# Nanobody mutations at the surface of a dynein light chain

The target was the dynein light chain of *Phytophthora kernoviae*.

Target sequence: MSRENKQMETDTSVALEQFTQEKEIAKHIKTWMEEKYGPTWHCIVGSEYKTAFTYESKNFVRFNVGKKCITLFRHP

Starting nanobody, numbered sequentially along its chain: DVQLQASGGGSVQAGGSLRLSCVASQNLSDFLLLGWYRQVPGSQRERVALIILPYIDIAGSVEGRFTISRDNAKNSIYLQMNNLKPEDSAVYYCRAQALDSYWGQGTQVTVSS

Co-folded model of the target and the binder:
């Protein structure tokens, strides 16, 4: 089960829709980056998270869209 | 180097409308994120409206009043601002983001009571 950080687990339909939307957003952005710059990109979308990973020099982007934080990086 | 030129600001009475424009020096298809932010003196820039195709994101404070759009042929993004309120007074900045982030010079919007 994917973990929603909020107490909203009592409305499973709403939680699933939010999770699905964020997954589709991440997939879309990754695909766009790969089409534009070539493989291999990874994308994380969520409201709050900590990360640790290696990425190719200058191929890291992080920005917010409302409450969503979007992280992009390139690594084989 | 990417240049963004913002325009269309001005003074209006509350309830009025303005349309902001931002012209980019290259194709809008080169950017992942396009949009508008605003800033009042002493505060951080705040998000107003963004496009990350096909997704559009509008700040709650302006939802229903502001609309963002783009014209790829003119390399331009627009912010239609309706039913303006004094709290909408700010310098409005356009933004384009790919690997790097680019900002316009800003255009002043002043809404009088």
């Amino acid at each position: 089960m994917s973990r929603e950080n909020k107490q909203m687990e009592t409305d499973t339909s709403v939680a699933l829709e939010q999770f699905t939307q964020e997954k589709e957003i991440a997939k879309h952005i990754k695909t766009w980056m790969e089409e534009k710059y070539g493989p291999t990109w990874h994308c994380i979308v969520g409201s709050e998270y900590k990360t640790a990973f290696t990425y190719e020099s200058k191929n890291f982007v992080r920005f917010n869209v409302g409450k969503k934080c979007i992280t992009l990086f390139r690594h084989p | 180097d990417v240049q963004l030129q913002a325009s269309g600001g001005g003074s209006v009475q509350a309830g009025g409308s303005l349309r902001l424009s931002c012209v980019a020096s290259q194709n809008l298809s080169d950017f992942l994120l396009l949009g508008w932010y605003r800033q009042v003196p002493g505060s951080q820039r705040e998000r107003v409206a963004l496009i990350i195709l096909p997704y559009i994101d509008i700040a709650g404070s302006v939802e229903g009043r502001f609309t963002i759009s783009r014209d790829n042929a003119k390399n331009s993004i627009y912010l239609q601002m309706n039913n303006l309120k004094p709290e909408d007074s700010a310098v409005y900045y356009c933004r384009a983001q790919a690997l790097d982030s680019y900002w316009g010079q800003g255009t002043q919007v002043t809404v009088s009571s």

All structures and binding effects described here were computed, and none is an experimental observation.

## CDR1 and CDR2 along the helical face

With Leu28Ile in CDR1, predicted binding came out about equal to that of the starting nanobody, which remained the template. Neither isomer made lasting contact with the target, so moving the side-chain branch probably mattered little.

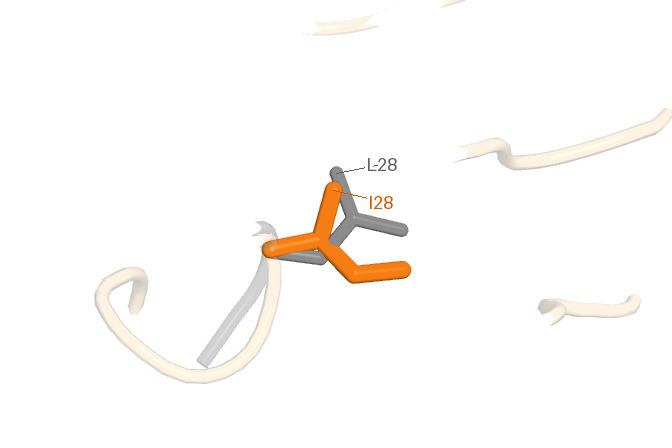
Leu28Ile, with no target residue near enough to draw; in the close-ups, old side chains are gray, new ones orange and target residues blue. Throughout, dashed lines are the polar contacts of just the one model drawn; the text follows the consensus of the predictions, so the two can differ.

The predicted effect of Ser29Gln, also in CDR1, was that binding became neither stronger nor weaker. Serine had grazed target Trp32 and Lys36, and glutamine grazed only Trp32, suggesting a peripheral position. The template was unchanged.

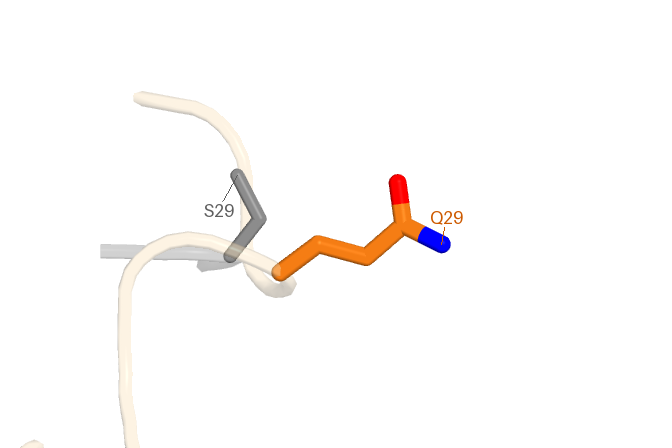
Ser29Gln, with no target residue close enough to be shown.

In terms of predicted binding, Pro54Lys in CDR2 was an improvement, and this candidate became the template. Both side chains rested against target His28, but the neighbouring contacts shifted. Binder Tyr55 gained a hydrogen bond to His28, Leu53 reached target Ile29 and framework Arg47 met target Val65, while binder Ile52 lost its hold on target Ile29 and Phe63. Removing the rigid proline may have let the loop settle better against the helix.

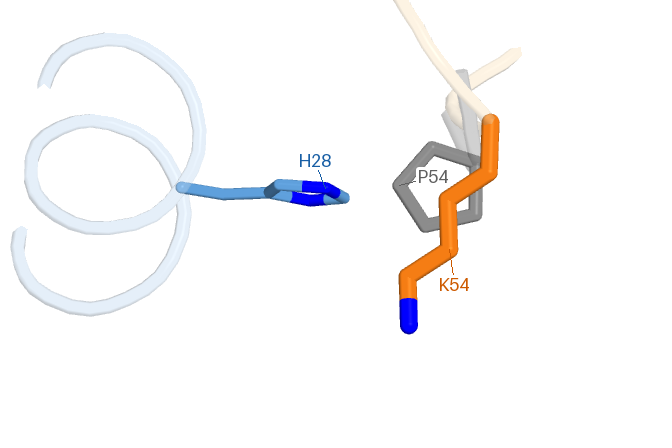
Pro54Lys beside target His28.

Once Phe31Lys/Leu53Val was introduced, the modelled interaction was weakened, and the pair was discarded. CDR1 position 31 only brushed target Trp32 with either residue. In CDR2, Leu53 had spanned target His28, Ile29 and Trp32, whereas the shorter valine reached only Trp32. Reduced coverage of the helix was a plausible cause, although neither mutation was tested alone.

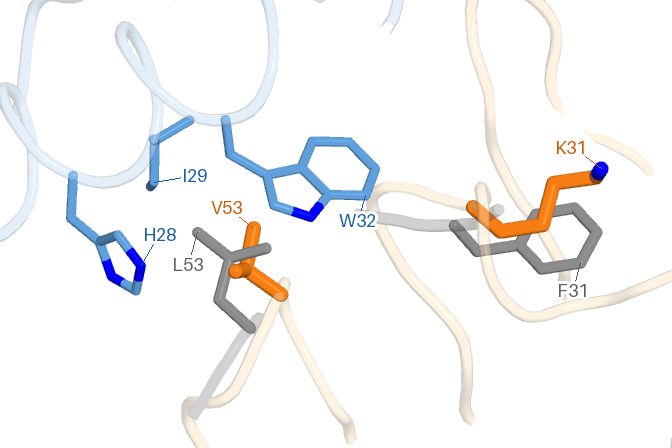
Phe31Lys/Leu53Val with target His28, Ile29 and Trp32.

With Tyr55Trp in CDR2, computed binding was about level with the template, which was retained. Tryptophan still lay against target Ile25 and His28 and extended to Glu24, but the hydrogen bond to His28 disappeared. The broader ring may have compensated for that loss.

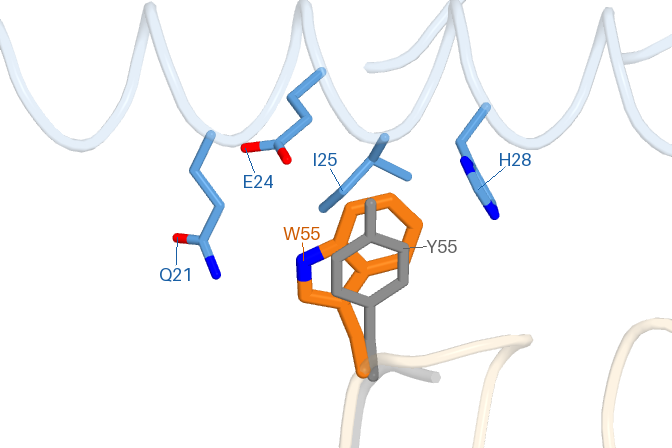
Tyr55Trp near target Gln21, Glu24, Ile25 and His28.

## CDR3 and CDR2 on the aromatic and aliphatic patches

The predicted effect of Leu99Thr in CDR3 was weaker binding, so leucine stayed. Both residues contacted target Tyr37 and Trp41. Threonine, being smaller and partly polar, presumably offered these aromatic rings less hydrophobic surface.

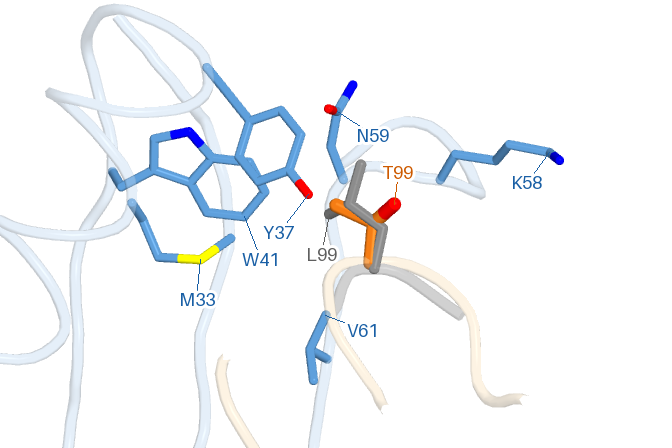
Leu99Thr among target residues including Met33, Tyr37 and Trp41.

For predicted binding, Leu99Phe was a step backward and was likewise dropped. Phenylalanine met the same target Tyr37 and Trp41, while binder Arg47 lost contact with target Val65. Since a smaller and a larger residue both fell short, the site appeared to select for leucine's shape as well as its hydrophobicity.

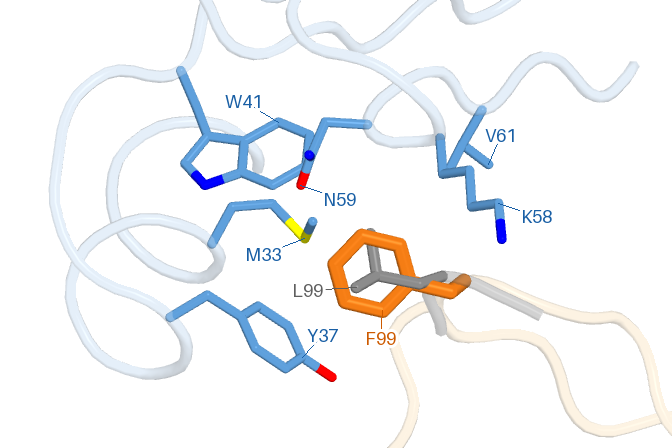
Leu99Phe among target residues including Tyr37, Trp41 and Val61.

Once Tyr55Trp/Ser101Glu was made, the computed interaction was preserved, and the template stood. Tryptophan again exchanged the hydrogen bond to target His28 for contact with target Glu24. CDR3 position 101 had no steady partner as serine or glutamate, so the added charge apparently contributed little.

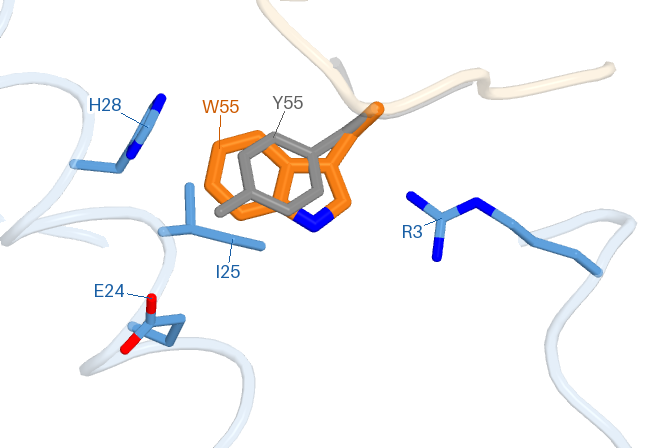
Tyr55Trp near target Arg3, Glu24, Ile25 and His28.

With Lys54Ala in CDR2, predicted binding roughly matched the template, and lysine was kept. Alanine made only a glancing contact with target His28, and binder Arg47 drew away from target Gly66. That so small a residue sufficed suggested that the earlier gain owed more to removing proline than to lysine's length or charge.

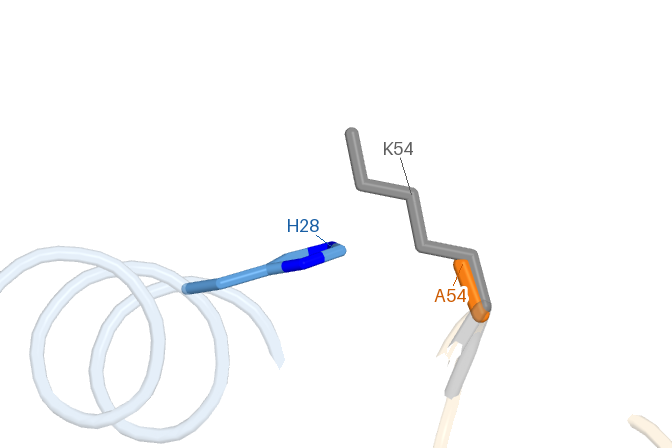
Lys54Ala beside target His28.

The computed effect of Ile52Leu/Asp100Gln was stronger binding, and both mutations entered the template. In CDR2, Ile52 had been touching only target Val65, whereas leucine also reached Ile29 and Phe63, bridging helix and strand. Binder Arg47 gave up its contact with Val65. CDR3 position 100 had no persistent contact before or after. The wider hydrophobic packing offered the more visible explanation, but a benefit from removing the negative charge could not be excluded.

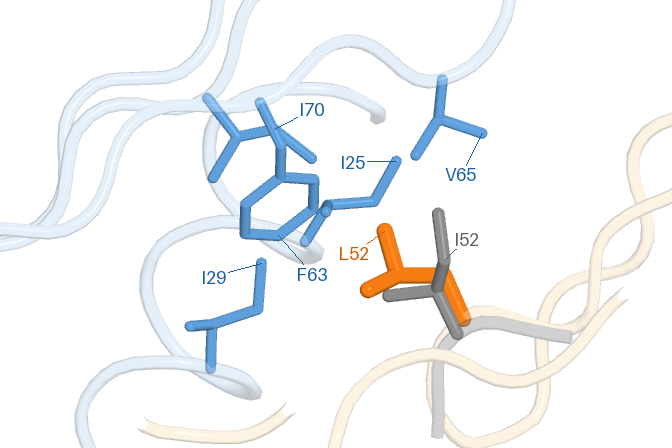
Ile52Leu among target Ile25, Ile29, Phe63, Val65 and Ile70.

## Where the helix meets the strands

In terms of modelled binding, Leu33Pro in CDR1 was a large step backward and was rejected. Proline still touched target Phe63, but binder Leu32 lost target Ile29, Lys54 lost target His28 and Arg47 lost target Gly66. New hydrogen bonds, from binder Arg47 and Asp57 to the backbone of target Asn64 and Gly66 respectively, did not compensate. Proline restricts the main chain and lacks an amide hydrogen, so it may have distorted the loop and shifted the binder.

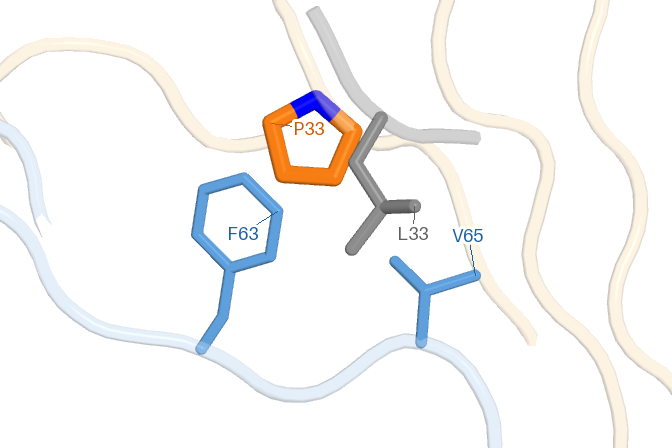
Leu33Pro with target Phe63 and Val65.

Once Tyr55Trp was placed in the current template, the predicted interaction was essentially preserved, and tyrosine remained. As before, the indole covered target Glu24, Ile25 and His28 without the hydrogen bond. Either aromatic residue seemed to suit this stretch of helix.

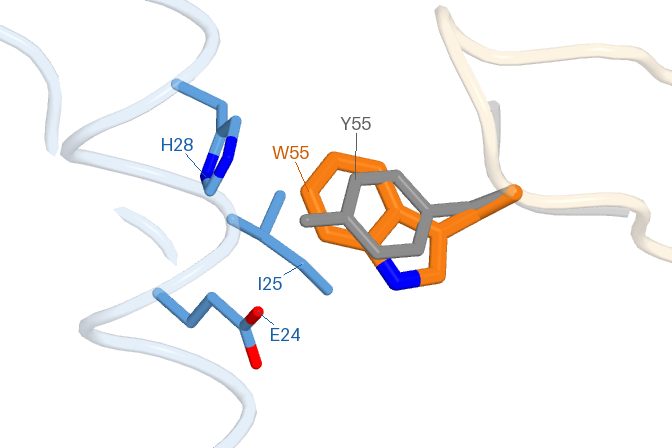
Tyr55Trp against target Glu24, Ile25 and His28.

With Leu52Pro in CDR2, computed binding came out weaker, so the template was retained. Proline kept target Val65 but reached neither Ile29 nor Phe63, and binder Tyr55 slipped off target Ile25. The result supported a need for a side chain long enough to cross this hydrophobic patch, although backbone strain may also have contributed.

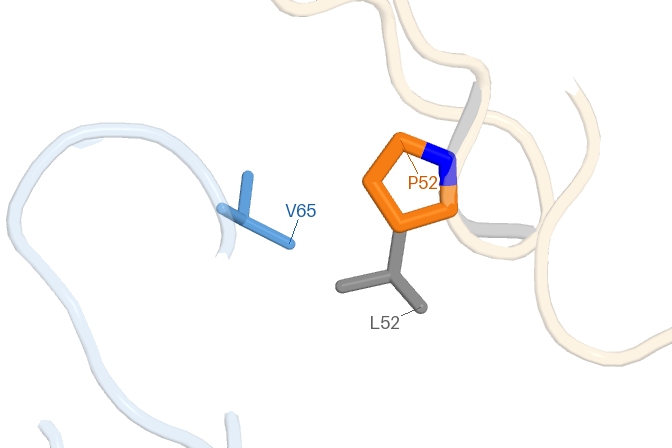
Leu52Pro near target Val65, with the previous binder superimposed on the new pose.

The expected effect of Leu53Ile in CDR2 was no appreciable change in binding, and it was not adopted. Isoleucine maintained the contacts with target His28, Ile29 and Trp32. As it is β-branched like the valine tried earlier, reach seemed more important here than branching.

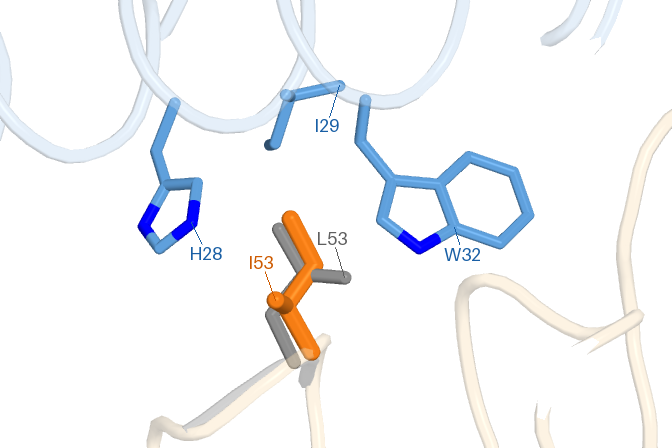
Leu53Ile against target His28, Ile29 and Trp32.

## The rim and centre of the interface

For predicted binding, Ser29Gly/Leu99Ser was a loss relative to the template and was set aside. Glycine in CDR1 merely skimmed target Trp32 and Lys36. Serine in CDR3 retained target Tyr37 but lost Trp41, and binder Tyr55 lost both its packing and its hydrogen bond with target His28. Shrinking position 99 fitted the earlier results there, though added flexibility from glycine might have shared the responsibility.

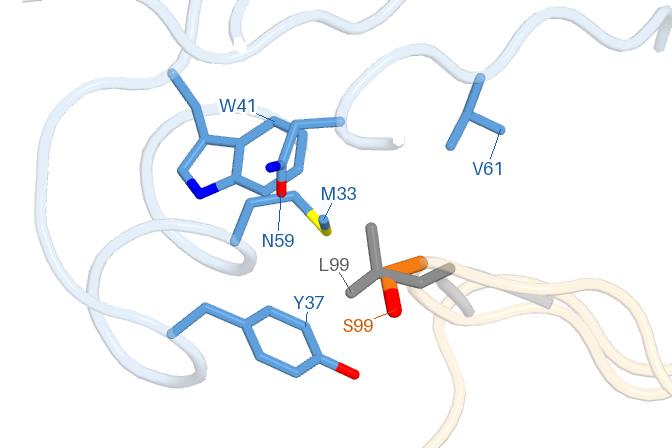
Leu99Ser among target residues including Met33, Tyr37 and Trp41.

Once Lys54Gln was made in CDR2, the modelled interaction held at the level of the template, which stayed in place. Glutamine formed a hydrogen bond to target His28 where lysine had simply leaned on it. Lysine, alanine and glutamine thus appeared interchangeable, consistent with backbone freedom being the main requirement.

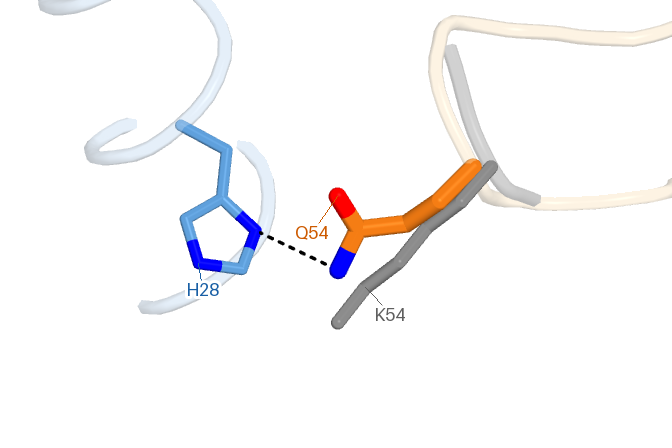
Lys54Gln beside target His28.

With Ser29Pro in CDR1, predicted binding was about the same, and serine was kept. Both residues just brushed target Trp32. Proline was apparently tolerable on the rim, where it had little packing to disturb.

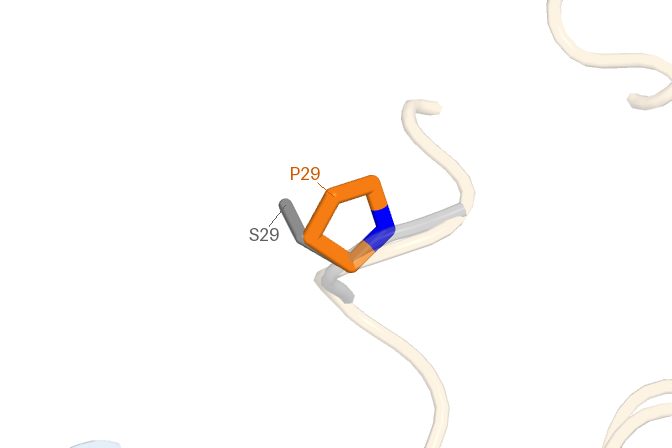
Ser29Pro, with no target residue within drawing range.

The predicted effect of Gln97Ile in CDR3 was tighter binding, and the candidate became the template. Glutamine had only grazed target Val61 and Phe63, while isoleucine packed properly against Phe63. Replacing a polar amide with hydrocarbon probably extended the hydrophobic cluster that binder Leu32, Leu33 and Leu52 formed around this ring.

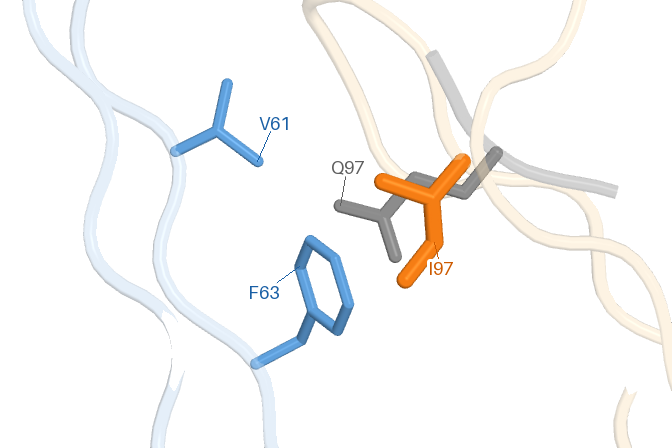
Gln97Ile with target Val61 and Phe63.

In terms of computed binding, Ser29Asn/Leu32Phe in CDR1 was a severe setback and was not carried forward. Asparagine, like serine, scarcely touched target Trp32 and Lys36. Phenylalanine kept target Trp32 and Phe63 and reached Met33 and Leu72, but it lost Ile29, and binder Leu52 lost target Phe63. Given the tolerance of position 29, crowding by the bulky ring was the likelier cause, though it was never tested separately.

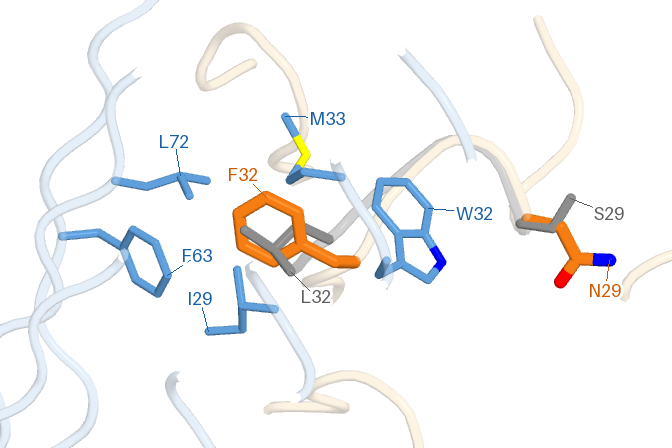
Ser29Asn/Leu32Phe with target Ile29, Trp32, Met33, Phe63 and Leu72.

## The interface as a whole

The best design carried Ile52Leu/Pro54Lys/Gln97Ile/Asp100Gln. It was predicted to bind far better than the starting nanobody, and its interface was modelled with confidence.

Final sequence: DVQLQASGGGSVQAGGSLRLSCVASQNLSDFLLLGWYRQVPGSQRERVALILLKYIDIAGSVEGRFTISRDNAKNSIYLQMNNLKPEDSAVYYCRAIALQSYWGQGTQVTVSS

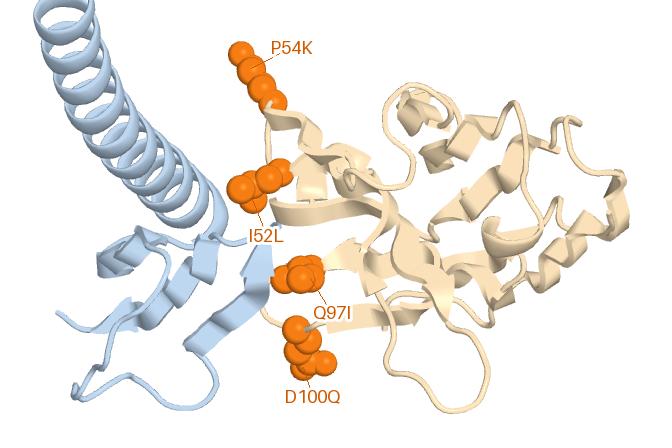
The final complex, with the target in pale blue, the binder in pale orange and the side chains that differ from the start as orange spheres.

The predictions favored aliphatic side chains of medium size around target Phe63 and the adjacent Ile29 and Trp32, supplied by binder Leu32, Leu33, Leu52 and Ile97. Along the helix, they favored leucine or isoleucine at binder position 53, a residue other than proline at 54, and tyrosine or tryptophan at 55 against target Ile25 and His28. Target Tyr37 and Trp41 were best served by leucine at binder position 99. The salt bridge from binder Asp30 to target Lys36 and the contacts of binder Arg47, Leu50 and Asp57 with target Val65 or Gly66 completed the interface, but those binder positions were never varied.

Binder positions 28, 29 and 101 accepted substitutions with little predicted effect. The models disfavored proline at binder positions 33, 52 and 54, smaller polar residues or phenylalanine at 99 and, less certainly because they came in pairs, valine at 53 and phenylalanine at 32.